Point mutations in a minibinder against a CS domain-containing protein

The target was a CS domain-containing protein from Percomorphaceae.

Target sequence: MNKPKIVRPEVSQPAHALWFDRKKYVTINFAVQKPTDVQVDIQPDKMILCCKNDTDDVFYNELHFYDKVQIYDSRERVHERTINVLLRKIKPDVAWPRLQKDPAKPSWISVDFDNWRDWEHEENEGKAEYDQYVDMIQEMTSDNKGAIPDMGDLSDSD

Starting minibinder sequence: NEEERRRYRAEYYASLLEELLEELEDMLQEAQEDGGEVDYEEIMFYMNMAMIMIERILEILAEQ

Structure prediction before any mutation:
């Protein structure tokens, strides 16, 4: 069954989008008051939003993503003052440096600094410490012969 | 490759820092026009975030 295409209105404006990146998901909140007639099309490389607000202003956004997303685990939810879009990243361990593909940022996209986290740095730092800790425990719990990383005296010259 | 990843990370934080500083400029301009009412908590929040981004950039440069 073919999904109807979203048609660009003759007169429209972009809704402002606030976004932030996490490991598995990118979150976008489009600022629209009491959205109606909401149409959202999420594809692997882009999304299209078309809707109206409570004063019948028409909004249309076409966003080509920085990287591809998995459409089956991406979704939208309509709220009183926003349209929330959750995008499942194809590459979950890579932070997006921008929301859009084009290095030239559109004026309607802004980072949501209230929700921004330096998650990539936090995970790399924690993972490195954990790996180091695990290695140290393994050295200490080796058979009696390997408990101490002393080069000269751990020989089993028993 | 590691040099490309390092450059990419530096550009990532630099881009965020630029956007943050633009937001700070807008907040200060509005406060100046409104007769000096300043939301100090919000400014401090943005300033702290900018310092984090600067720190990350400096760390990346030190890896070279």
């Amino acid at each position: 069954m073919n999904k109807p295409k979203i048609v660009r209105p003759e007169v429209s404006q972009p809704a402002h989008a606030l976004w932030f990146d996490r490991k598995k998901y990118v979150t976008i909140n489009f600022a629209v008051q009491k959205p109606t007639d909401v149409q959202v099309d999420i594809q692997p490389d882009k999304m299209i939003l078309c809707c109206k607000n409570d004063t019948d202003d028409v909004f249309y956004n076409e966003l080509h993503f920085y990287d591809k997303v998995q459409i089956y685990d991406s979704r939208e939810r309509v709220h009183e003052r926003t349209i929330n879009v959750l995008l499942r990243k194809i590459k979950p361990d890579v932070a997006w440096p921008r929301l859009q593909k084009d290095p030239a940022k559109p004026s309607w996209i802004s980072v949501d600094f209230d929700n921004w986290r330096d998650w990539e740095h936090e995970e790399n730092e924690g993972k490195a410490e954990y790996d180091q800790y695990v290695d140290m425990i393994q050295e200490m719990t080796s058979d009696n012969k390997g408990a101490i990383p002393d080069m000269g005296d751990l020989s089993d010259s028993d | 490759n590691e040099e490309e990843r390092r450059r990419y990370r530096a550009e990532y934080y630099a881009s965020l820092l630029e956007e943050l500083l633009e937001e700070l400029e807008d907040m200060l301009q509005e406060a100046q026009e409104d007769g000096g009412e300043v939301d100090y908590e919000e400014i401090m929040f943005y300033m702290n975030m900018a310092m984090i981004m600067i720190e990350r950039i400096l760390e990346i440069l030190a890896e070279q």

All structures and binding effects described here were predicted by computation, and none was measured in a laboratory.

Variant 1 carried Y8F. In the binder's first helix, Y8 had hydrogen-bonded to target Y66 and rested against target P97. The variant scored about level with the starting design, which was retained. F8 kept the P97 contact without the hydrogen bond, suggesting that the hydroxyl contributed little.

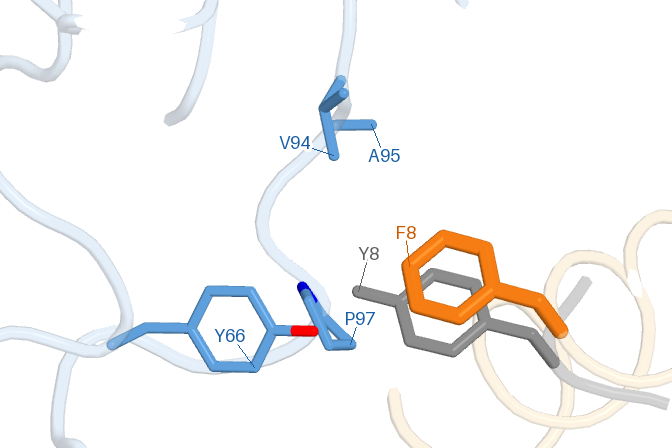
Y8F beside target Y66, V94, A95 and P97, with the old side chain in gray, the new one in orange and target residues in blue. Only one of the repeated predictions is pictured each time, with dashes for its possible hydrogen bonds; some don't hold up in repeat predictions, and the text doesn't count them.

Variant 2 tested M49W in the second helix, where the methionine lay against target F113 and W116. It was a far poorer predicted binder than the starting design. No reliable binding pose emerged, possibly because the rigid indole could not fit where a flexible chain had.

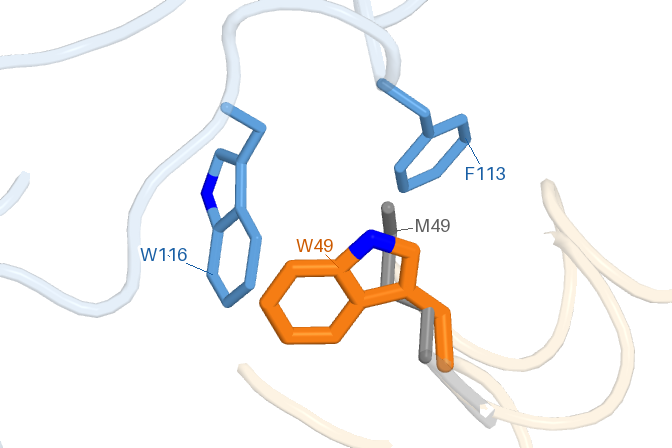
M49W with target F113 and W116.

Variant 3 replaced the same methionine, next to target F113 and W116, through M49Y. It scored below the starting design, and M49 was kept. The placement of the binder was again uncertain, consistent with an aromatic ring fitting poorly here.

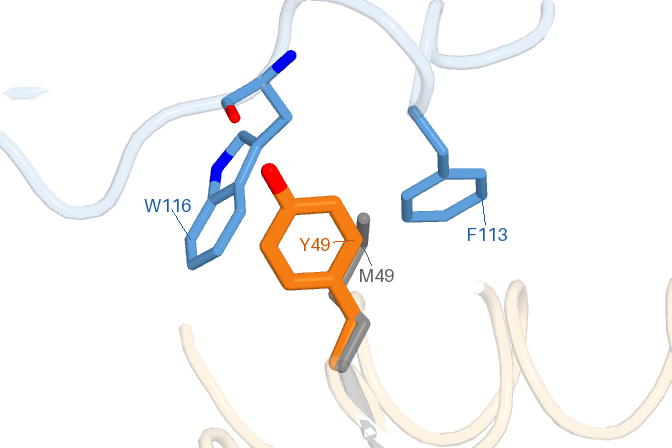
M49Y overlaid on the earlier design's pose, with target F113 and W116.

Variant 4 introduced F45W in the second helix, where the phenylalanine touched target D114. Predicted binding was essentially unchanged, and the mutation was not adopted. W45 formed a hydrogen bond to the backbone of target F113, which may have offset the loss of packing on D114.

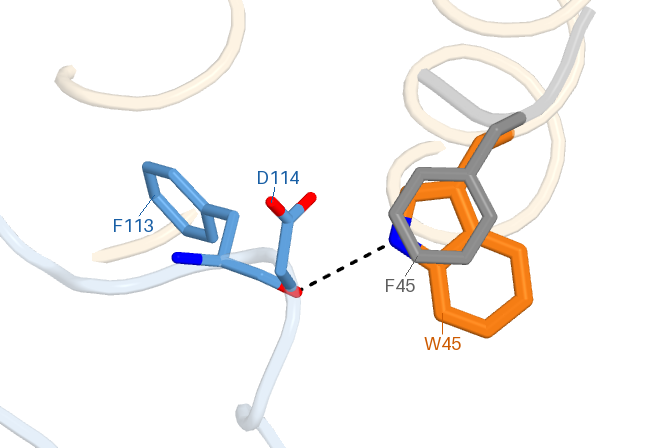
F45W near target F113 and D114.

Variant 5 carried E19A in the first helix. The glutamate had hydrogen-bonded to the backbone of target V111, a strand residue, and leaned on V111 and F113. The variant scored far above the starting design and became the best design so far. A19 only grazed those two residues, while binder Y8 gained contact with target V94 and binder L16 lost contact with V111. Removing a charged group from a nonpolar surface probably outweighed the lost hydrogen bond.

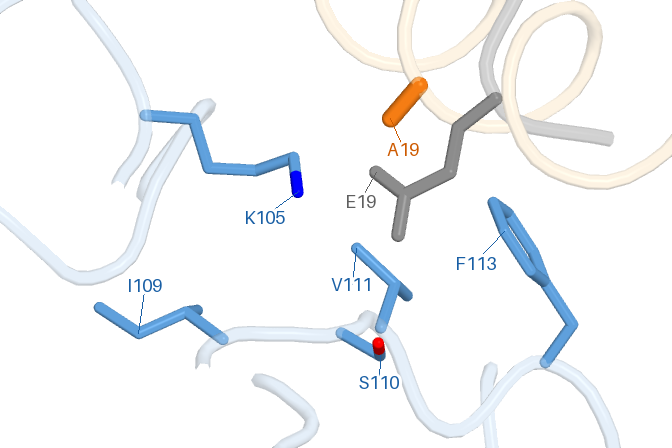
E19A with target K105, I109, S110, V111 and F113.

Variant 6 added M49F to the E19A design, altering the methionine that contacted target F113 and W116. It was a far poorer predicted binder than the best design so far. F49 still touched both residues, so the contacts alone did not explain the drop. With all three aromatic replacements disfavored, the site appeared to suit methionine's slender, adaptable shape.

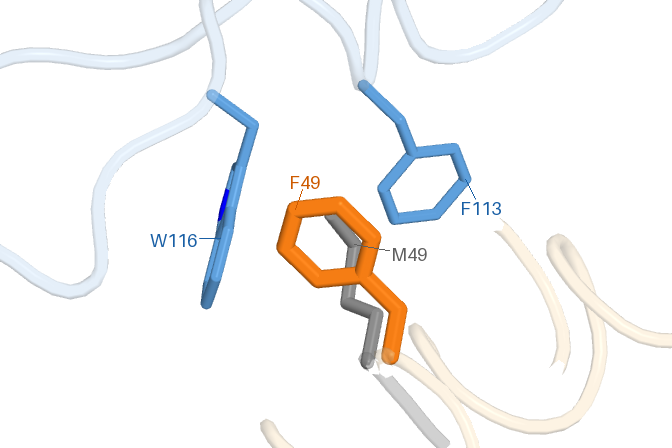
M49F alongside target F113 and W116.

Variant 7 tested L20A, shortening a first-helix leucine that sat against target F113. It scored above the best design so far and was carried forward. A20 maintained the contact, and binder A19 now also packed against F113. Two adjacent small side chains may have let the helix settle more snugly around the target's ring.

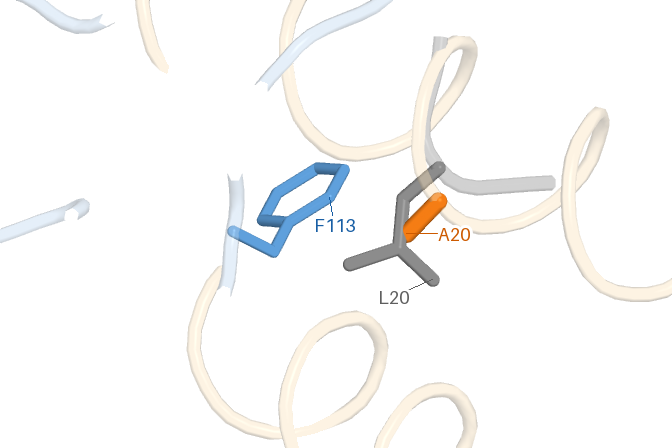
L20A next to target F113.

Variant 8 introduced A19I into the E19A/L20A design, in which the alanine met target V111 and F113. The result fell far below the best design so far. I19 kept both contacts and reached target K105, but hydrogen bonds were lost from binder Y8 to target Y66 and from binder R56 to target H121. The branched side chain probably shifted the binder, implying that position 19 needed to be small as well as uncharged.

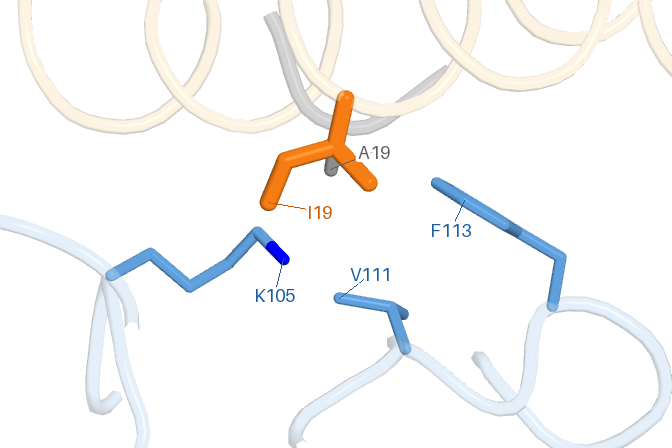
A19I with target K105, V111 and F113.

Variant 9 carried M53F, at a second-helix position where methionine now contacted target W116. It was comparable as a predicted binder to the best design so far, and M53 stayed. F53 touched both W116 and F113 of the target, so a ring seemed to fit here, although the wider contact brought no evident gain.

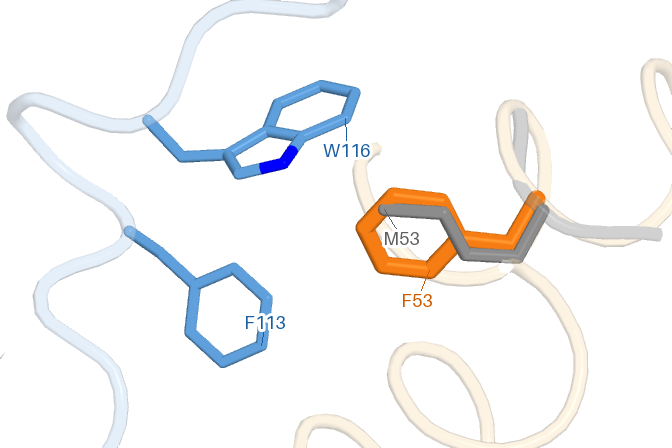
M53F with target F113 and W116.

Variant 10 tested F45Y, adding a hydroxyl to a ring that by this stage rested on target F113. It scored far below the best design so far. Y45 kept that packing and hydrogen-bonded to the backbones of target F113 and D114 and to the D114 side chain, while binder R56 lost its hydrogen bond to target H121. The local contacts did not account for the decline, though satisfying the hydroxyl may have disturbed the fit elsewhere.

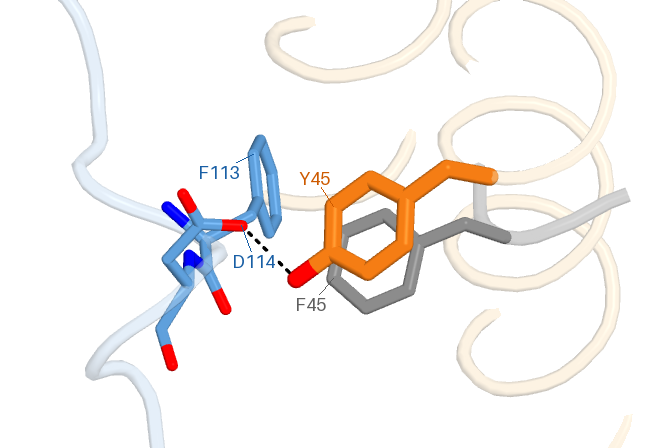
F45Y beside target F113 and D114.

Variant 11 introduced M53I in place of the methionine adjoining target W116. This was a much poorer predicted binder than the best design so far. I53 made no consistent contact with the target, and binder Y8 lost its hydrogen bond to target Y66. Isoleucine, which is shorter and branches near the backbone, probably lacked the reach of methionine or phenylalanine.

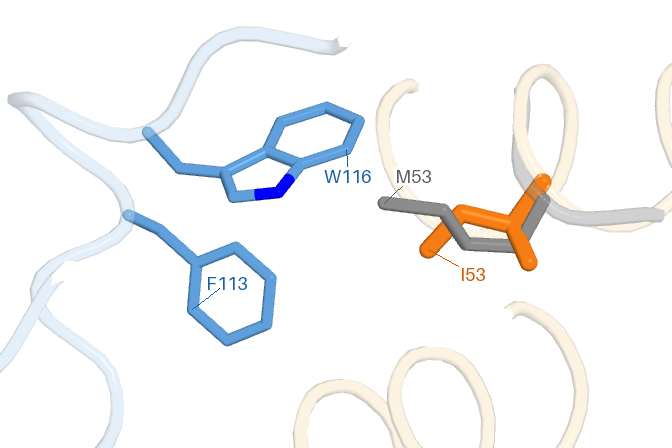
M53I near target F113 and W116.

Variant 12 carried F45I, exchanging the ring that lay on target F113 for an aliphatic group. It scored far below the best design so far. I45 merely brushed target D114, and binder A19 lost its packing on F113, although binder S15 gained a hydrogen bond to the backbone of target P97. The position seemed to need a large ring, while the tyrosine result showed that a ring alone was not enough.

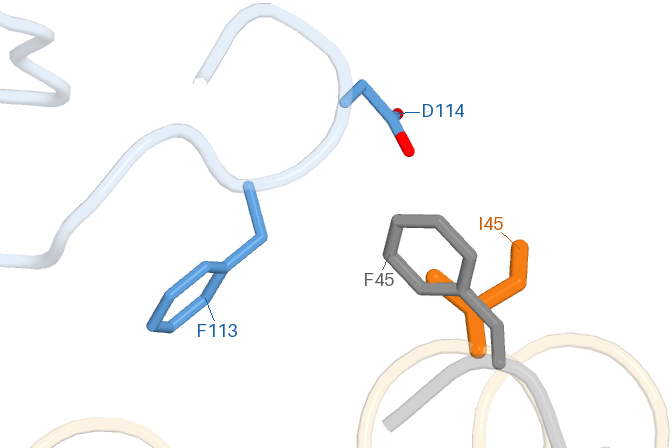
F45I with target F113 and D114.

Variant 13 tested Y12W in the first helix. The tyrosine had nestled against the target loop residues A95, W96 and P97 and hydrogen-bonded to target W116. The variant was a far poorer predicted binder than the best design so far. W12 touched A95, P97 and W116 and hydrogen-bonded to the W96 backbone instead, while the bond between binder Y8 and target Y66 disappeared. Tyrosine's size and hydroxyl probably matched this site better than the broader indole did.

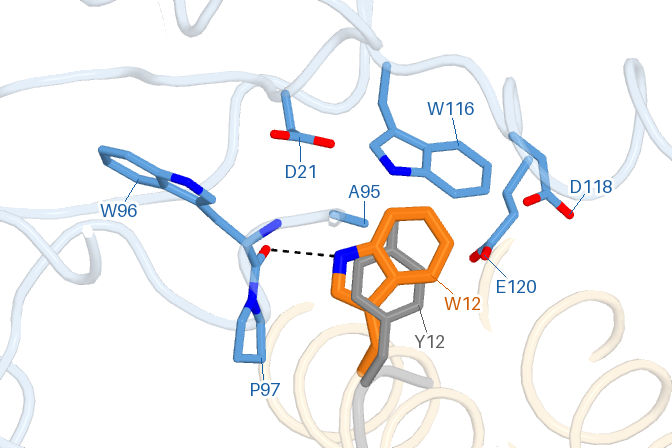
Y12W among target D21, A95, W96, P97, W116, D118 and E120.

Variant 14 introduced Y8N. The tyrosine had contacted target V94 and hydrogen-bonded to target Y66 and the A95 backbone. The variant scored above the best design so far and replaced it. N8 made only glancing contact with those residues, and binder Y12 lost its packing on target P97, but binder E11 now lay against P97 and formed a salt bridge with target R98. Removing the ring, which phenylalanine had preserved, may have let this loop approach E11.

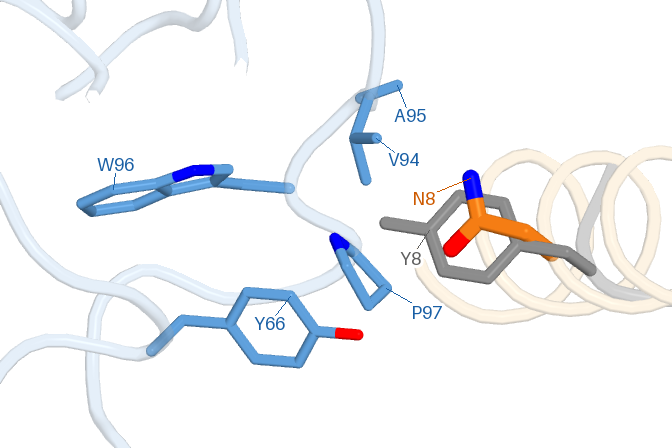
Y8N with target Y66, V94, A95, W96 and P97.

Variant 15 added R56W to the Y8N/E19A/L20A design. This second-helix arginine had formed a salt bridge with target D118 and rested against target H121. The variant fell far below the best design so far, and no dependable pose was found. Tryptophan could not supply the positive charge that paired with D118, and its bulk may have compounded the loss.

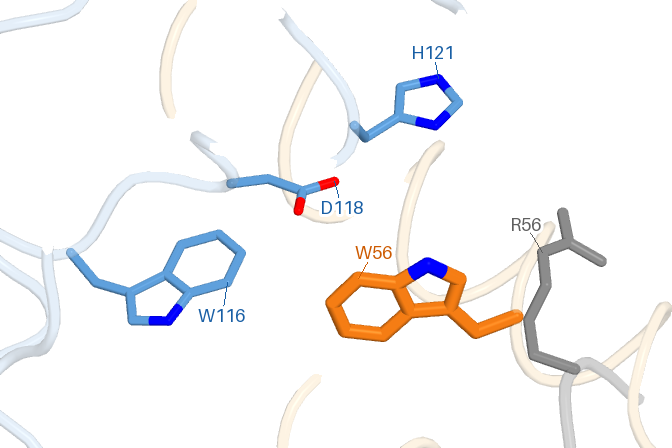
R56W near target W116, D118 and H121.

Variant 16 carried A20F, replacing the alanine that contacted target F113. It was a much poorer predicted binder than the best design so far, and its position on the target could not be assigned with confidence. Together with the advantage of alanine over leucine, this suggested that F113 left little room at position 20.

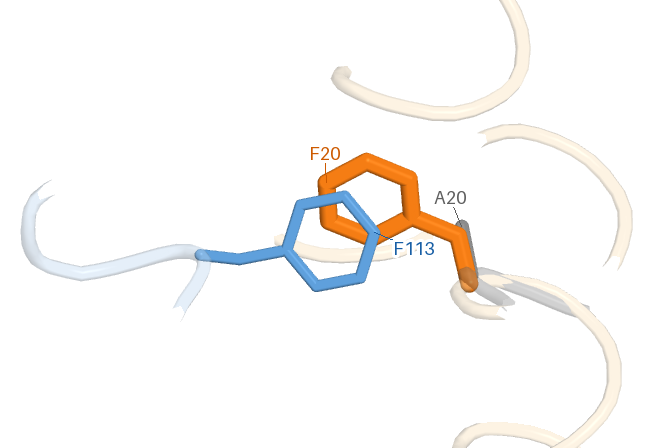
A20F superimposed on the earlier design's pose, with target F113.

The best design overall was Y8N/E19A/L20A, which scored far above the starting design and had a confidently predicted interface.

Final minibinder sequence: NEEERRRNRAEYYASLLEAALEELEDMLQEAQEDGGEVDYEEIMFYMNMAMIMIERILEILAEQ

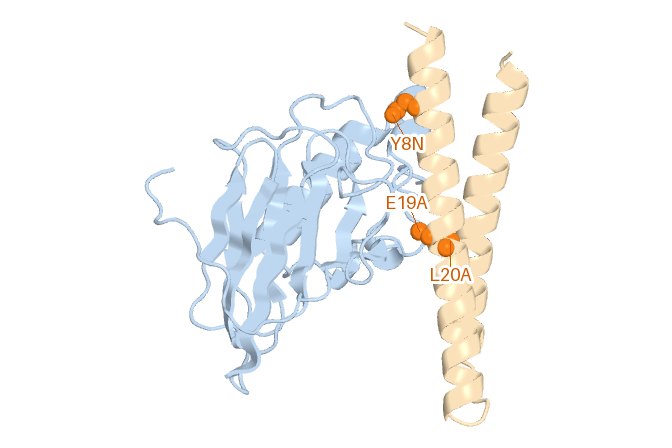
The final complex, with the target in pale blue, the binder in pale orange and side chains that differ from the start as orange spheres.

The predictions favored a close nonpolar fit around target F113 and W116, supplied by binder L16, A19, A20, F45, Y46, M49 and M53. Alanine was preferred at positions 19 and 20, and flexible methionine at 49. Position 45 accepted phenylalanine or, in the starting design, tryptophan, while position 53 accepted methionine or phenylalanine. Beside the target's V94–R98 loop, the predictions favored tyrosine at position 12 and a smaller polar residue, asparagine, at 8, with binder E11 pairing with target R98. They also favored keeping binder R56 opposite target D118. Binder Y13 hydrogen-bonded to target D118 and H121, and binder R5 and R9 paired with target E120, but these positions were not varied.

The changes to avoid, according to the predictions, were larger side chains at 19 or 20, aromatic rings at 49, tyrosine or isoleucine at 45, isoleucine at 53, and tryptophan at 12 or 56. Every predicted gain came from a smaller side chain, suggesting that this target rewarded room to fit more than added bulk or extra hydrogen bonds.